Shaping a Minibinder for an Archaeal HTH Bat-Type Protein

A surface that mixes exposed hydrocarbon with positive charge poses a double problem: a binder must cover the greasy side chains without stranding the charged ones away from water. The site considered here, on an archaeal HTH bat-type domain-containing protein, was such a surface, with leucine, valine and methionine lying among arginines and lysines, mostly on helices.

Target sequence: MREVSFFWRSDRLESIGIGPILKIADRIEFLSYIKRVPKDIRCLFKFHLKKGKTIDDLRTVESLEVLEIVQKSEVPDEGHLVICKIIHPVPSLNARTNGTYAVAGSKLDGDGLTYIIQGSSLKLRLLSGVLRLMAKPDRISARTLKLTPQDHDSVLTEKQLKLAKFAYDRGYYDLPKRIKITELAEQLGLARATISEHLTKIEGILMDDMFSSMTDVRLTAEQARTIVETMEADMDQTDAYQIESFAGLINRIKENIDDESTQDNENTPEFDASEHPEEILKRIQEDIS

Starting minibinder, 82 residues long: MTDEELFQMLVDGMKLDEEGKKYFREIFDAMSEPPDDELIEKVAELDPSIADIDDPEEKEEAALEFFEALLEERFGDFDDRR

The two are predicted to dock like this:
């Protein structure tokens, strides 16, 4: 399983066929698929609207069709939860590709569009090759997804990893630090400014990797039921990747809520490609009831 | 959008010539197919050195390198920077 993150600067959006969404919203977060069919892609988004804008203003954007407002925000700093149909060749190619899917952490904000896709190595590399040629993203980052601690080297080059580990083992990241930057530079035979620049770059990469998929979205049981009912209405065209996308969102919400009064810590939905989507949806619905 | 509309938008976006369009049609059709080994077997038909690889992971990596090289060689030059 691999992950690729694509990034386009905000001034590139019109050139890749994305309308003026940032005139209406400050930030849009992808949360989950509702339907992953190339001709009919429906996604759950969180929209943080500009002052004076409403969800109805999004109807001027040709790449989106608002289908349902799951929650209007009346709380500051929380966005509106909205189900939209997406009309664009990039997500259409992704949805047509067997074994790839967008994940939470994908977003559009003032910096630009971040589009994060997980999938099989072969299909994801083919998809990345096409998107690189067709849409020319400003940045592409790739990593292998494993549940073991040994997967950390996928976001750093071999040289960057060796430097980061050298600094870490000597207590550069301890509180208080056990080694100063000048001592690291002396031990490595490099100028202090050189080491500082490399460590700053490594730190930036690791922080981006850690936070790129995090979300603080909270769903009520009623909101989650509404989403599940929407998926159930089109079960014939629901696949396991749509359900896994939503289960992933639920898991991240639980991890970000420090509430030990809830159910067993093992109640996170598990995904098995051999399971019927209806059974996976039932487990998700039971977890949120 | 329909599959043909999507295919044409991708061909236009990648600026493919007629030969590139024919190669991409096969890739485009294969991307929707499970399992991934059907794509690897298409590569093996094109490159016998990949066909002879027994290890599935090594064969997959070789096929990926072939597709990436094919896409860059036939379909575009990313050195044209703005």

All structures and outcomes described here were computed rather than measured. Each design made one substitution in the binder and was compared with the best design so far, from which it was built.

The first substitution, M31L, lay in binder helix 2, where methionine rested against target L93, T97, L126 and L127 and shared a backbone hydrogen bond with target N98. Predicted binding was diminished in this mutant. No reliable binding position emerged, so the reason is uncertain, but branched leucine may have lacked the reach and flexibility of methionine.

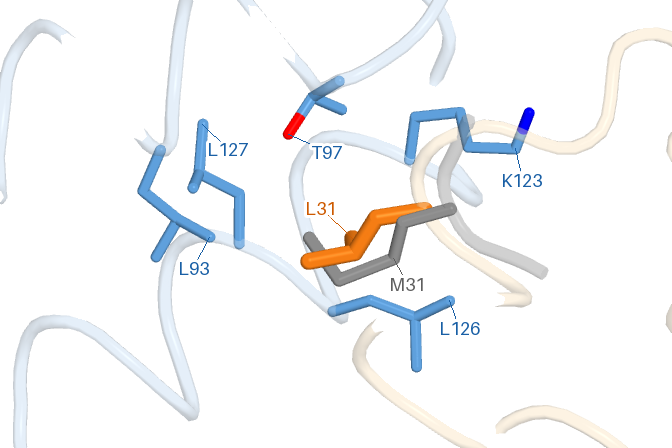
M31L is shown with the old side chain in gray, the new one in orange, and target L93, T97, K123, L126 and L127 in blue. These views use one predicted model apiece and draw its polar contacts as dashes; some don't hold up in repeat predictions, and the text doesn't count them.

R82Q changed the binder's last residue, a loop arginine with no lasting target contact. Next to the starting design, the variant was predicted to bind about equally well. Glutamine also stayed clear of the target, which probably explains the indifference, although some packing was lost elsewhere. Arginine was retained.

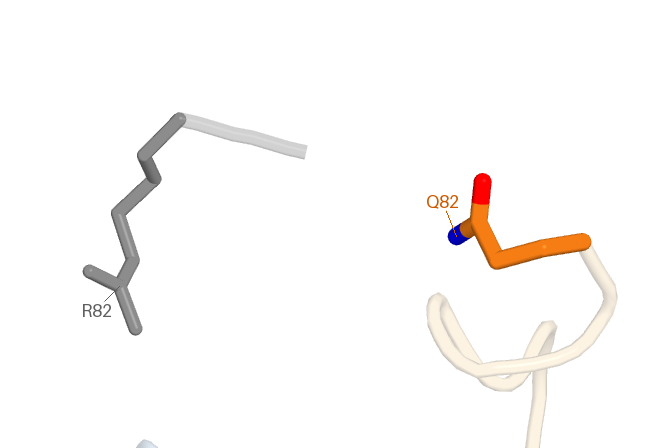
R82Q is shown with the old binder laid onto the new pose.

F28W enlarged a helix 2 phenylalanine that lay against target L93 and R96 and made a backbone hydrogen bond to the latter. In the prediction, this made the design a poorer binder. The complex could not be modelled with confidence; perhaps the indole was too large for the space.

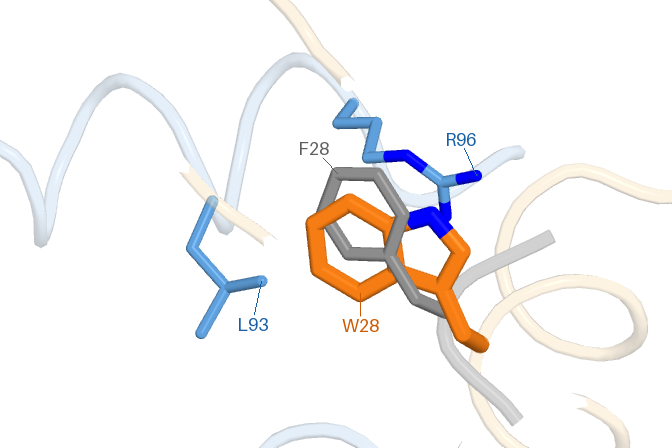
F28W is shown beside target L93 and R96.

P35T replaced a proline in the loop between binder helices 2 and 3 that had no consistent contact with the target. The substitution was predicted to be beneficial and was carried forward. Threonine only grazed target K123, while binder S32, P34 and D36 lost some packing, so the contacts did not explain the gain.

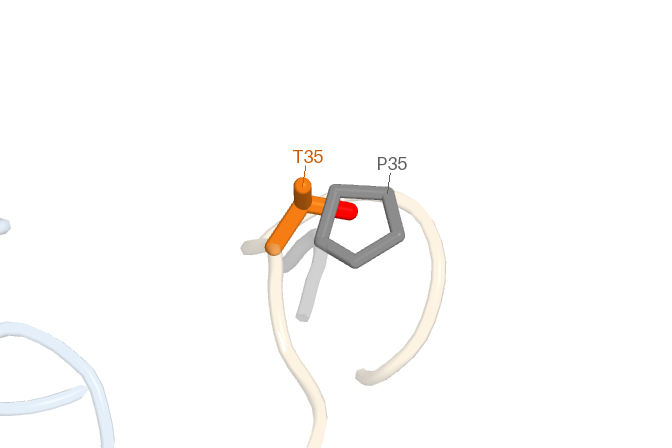
P35T is shown with no target residue near enough to draw.

L6F altered a helix 1 leucine that sat against target P89 and S92. Its computed effect on binding was essentially null, and leucine stayed. The ring kept those partners and reached target L93 and R96, but binder M1 and M9 lost contact with target P89. Gains and losses may have cancelled.

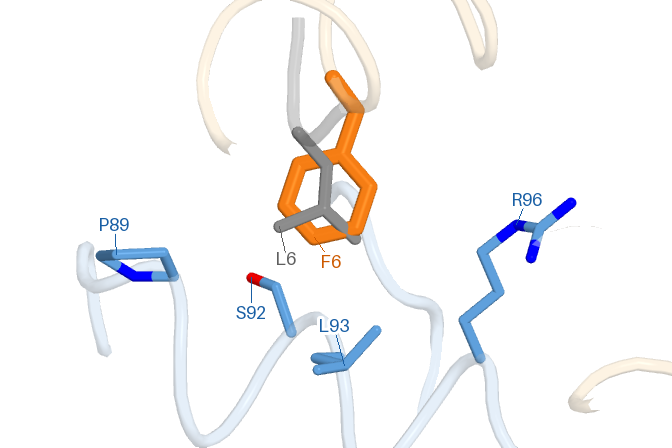
L6F is shown among target P89, S92, L93 and R96.

P34G removed the proline next to binder T35, which only brushed target N98 and K123. After this substitution the predicted affinity was higher, and G34 joined T35 in the best design so far. Glycine made backbone hydrogen bonds to both target residues, while binder E33 lost its bond to target K123. Binder S32 now met target R96, and binder D36 formed a salt bridge with target K123. A freer backbone probably let the loop turn its polar groups toward the target.

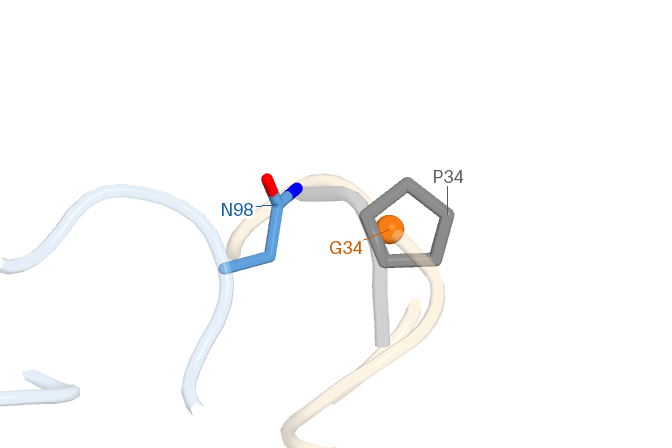
P34G is shown next to target N98.

L6M returned to the helix 1 leucine beside target P89 and S92. Predicted binding was greatly diminished. Methionine touched target S92 and L93 but left P89, and binder L10 and M14 lost hydrophobic contacts, though others appeared elsewhere. Since leucine and phenylalanine both covered target P89, that contact may have mattered.

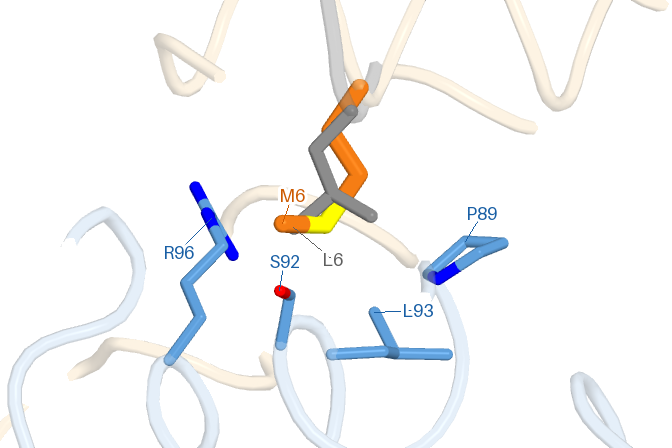
L6M is shown with target P89, S92, L93 and R96.

D3Y replaced a helix 1 aspartate that lay against target R96 and formed a salt bridge with it. Next to the best design so far, the variant was predicted to bind far worse. It had no dependable placement on the target. Lost charge or added bulk could have been responsible.

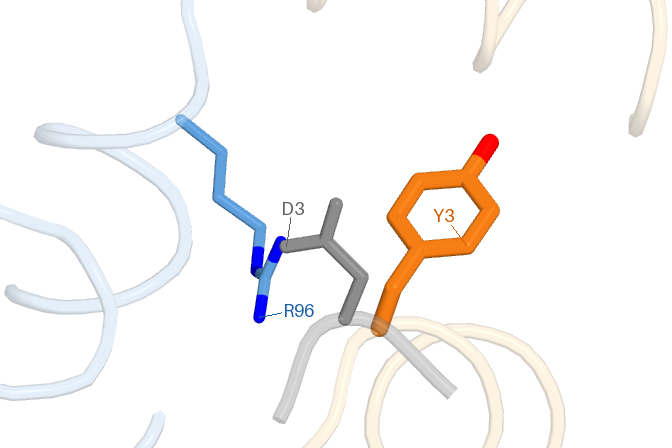
D3Y is shown beside target R96.

D3N exchanged the same aspartate, the partner of target R96, for a neutral amide of similar size. This made the design a much poorer binder in the model. Asparagine hydrogen-bonded to the arginine but could not form a salt bridge. Taken with the tyrosine result, this suggested that the negative charge itself was needed.

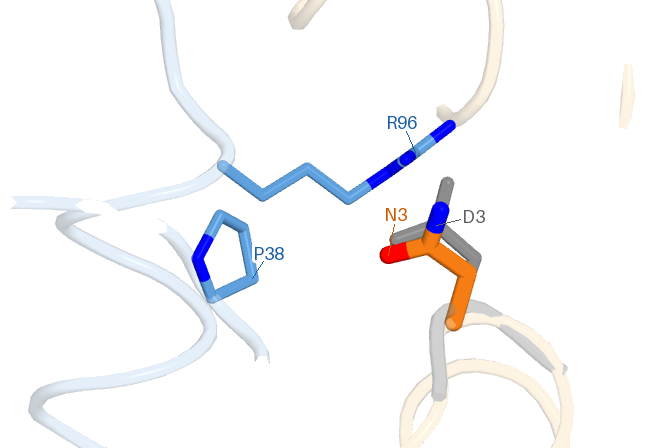
D3N is shown with target P38 and R96.

F78L shrank a phenylalanine in the binder's C-terminal loop that rested on target G129 and R132. The substitution was predicted to be detrimental. Leucine kept no persistent target contact, probably because it lacked the reach of the ring and a flat face to lay against arginine.

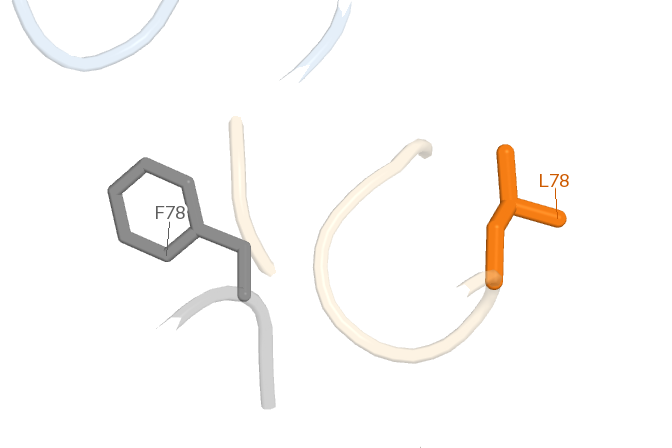
F78L is shown with the old binder superimposed on the new pose.

L10F placed a ring in helix 1 where leucine touched target L93 and M134. Its computed effect was unfavorable. Phenylalanine traded both partners for target V130, and the salt bridge between binder D36 and target K123 disappeared. The larger side chain may have shifted the way the binder sat.

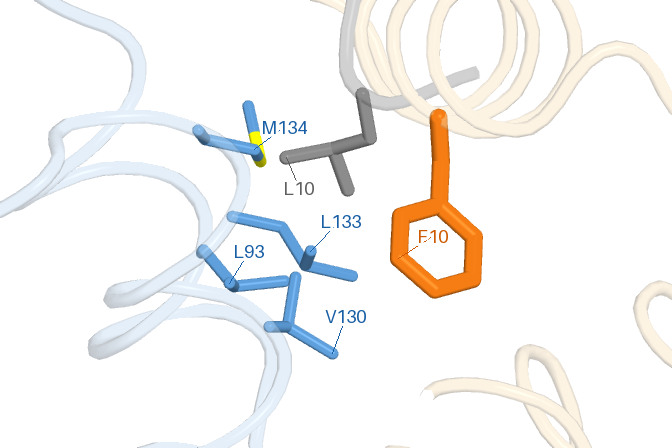
L10F is shown among target L93, V130, L133 and M134.

L6R introduced a charge at the helix 1 leucine that contacted target P89 and S92. Afterward the predicted affinity was far lower. No trustworthy arrangement of the complex was found, but arginine would plausibly suit this position poorly, being near both the nonpolar P89 and the positive R96 of the target.

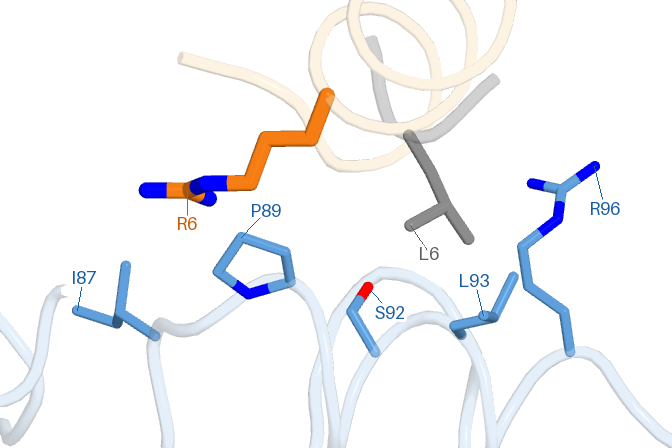
L6R is shown with target I87, P89, S92, L93 and R96.

E68L replaced a helix 5 glutamate that was salt-bridged to target R125. Modelled binding was diminished in the mutant. Leucine merely skimmed target G129, binder L71 lost contact with that glycine, and binder D36 lost its salt bridge to target K123. The added hydrocarbon apparently found too little surface to repay the lost charge pairing.

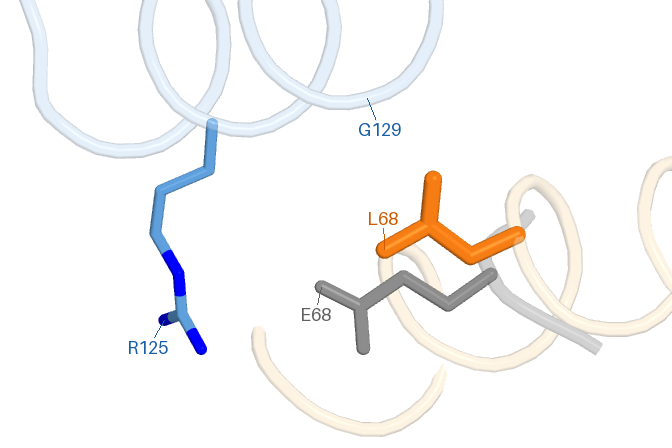
E68L is shown near target R125 and G129.

E60R reversed the charge of a helix 5 glutamate in glancing contact with target L122. The variant was predicted to bind worse than the best design so far. Arginine gained a hydrogen bond to target S121, so the contacts alone did not account for the result. Repulsion from target K123 and R125 was a possible cause.

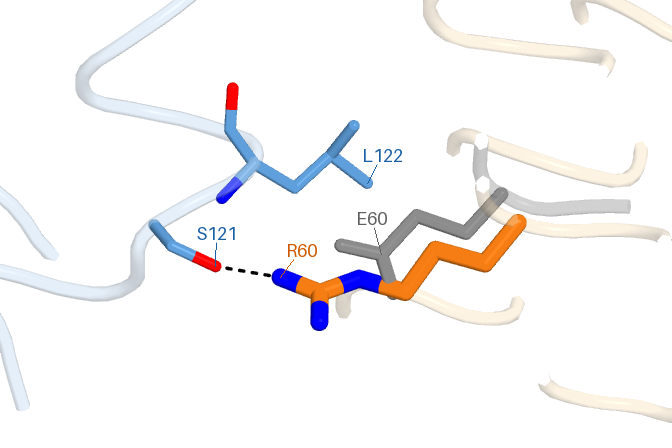
E60R is shown beside target S121 and L122.

F75W enlarged a helix 5 phenylalanine that leaned on target L133. This made the design a better predicted binder, and W75 was kept along with G34 and T35. Tryptophan itself held no stable target contact. Elsewhere, binder M1 gained a backbone hydrogen bond with target P38, and binder L10 moved from target L93 to V130. The benefit may therefore have been indirect.

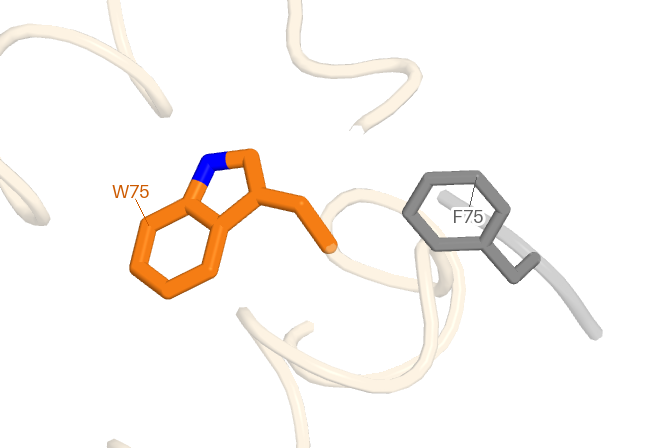
F75W is shown with the old binder overlaid on the new pose.

L39V shortened a helix 3 leucine that touched target L122, K123 and L126. The substitution was predicted to be beneficial and was kept. Valine retained only target L122, so the contacts offered no clear explanation. A smaller side chain may have let its neighbors settle more comfortably.

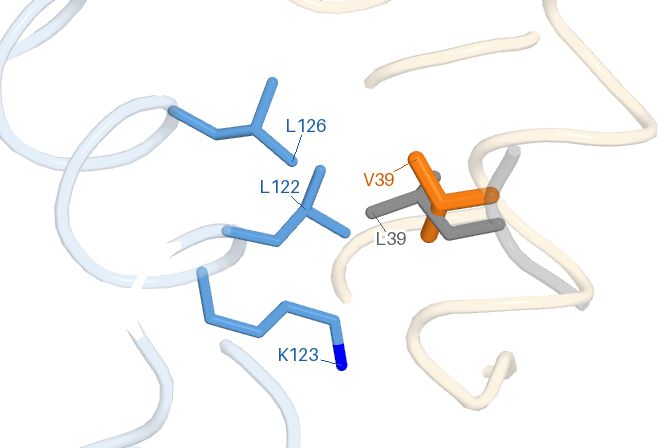
L39V is shown with target L122, K123 and L126.

The best design overall combined P34G, P35T, L39V and F75W. It was predicted to bind far better than the starting design, with a confidently modelled interface in which binder W75 now lay against target R132 and L133.

Final sequence: MTDEELFQMLVDGMKLDEEGKKYFREIFDAMSEGTDDEVIEKVAELDPSIADIDDPEEKEEAALEFFEALLEERWGDFDDRR

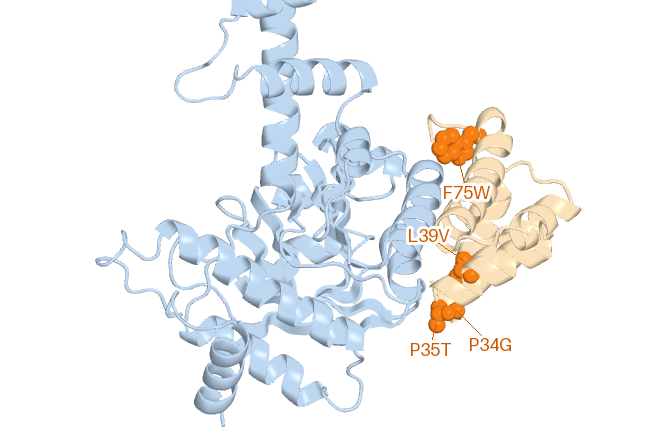
The final complex is shown with the target in pale blue, the binder in pale orange and the side chains that differ from the start as orange spheres.

For this target, the predictions favored closely fitted nonpolar side chains accompanied by acidic ones. Binder L6, L10 and M31 covered target P89, L93, L126, V130 and M134, helped by the untested binder residues L64 and F67. Position 6 accepted leucine or phenylalanine but not methionine or arginine. Leucine was preferred to phenylalanine at 10, phenylalanine to tryptophan at 28, methionine to leucine at 31, and phenylalanine to leucine at 78, although F78 was not among the final contacts. Size and shape thus seemed to matter beyond hydrophobicity alone.

The predictions also favored carboxylates facing the target's basic residues: binder D3 at target R96 above all, and binder E68 at target R125, with the untested binder D36 and E61 making similar pairs. They preferred glycine and threonine to the prolines at binder positions 34 and 35, valine at 39 and tryptophan at 75. The changes to avoid were neutralizing the tested salt-bridging acids, adding positive charge near this already basic site, and enlarging the side chains at binder positions 10 and 28.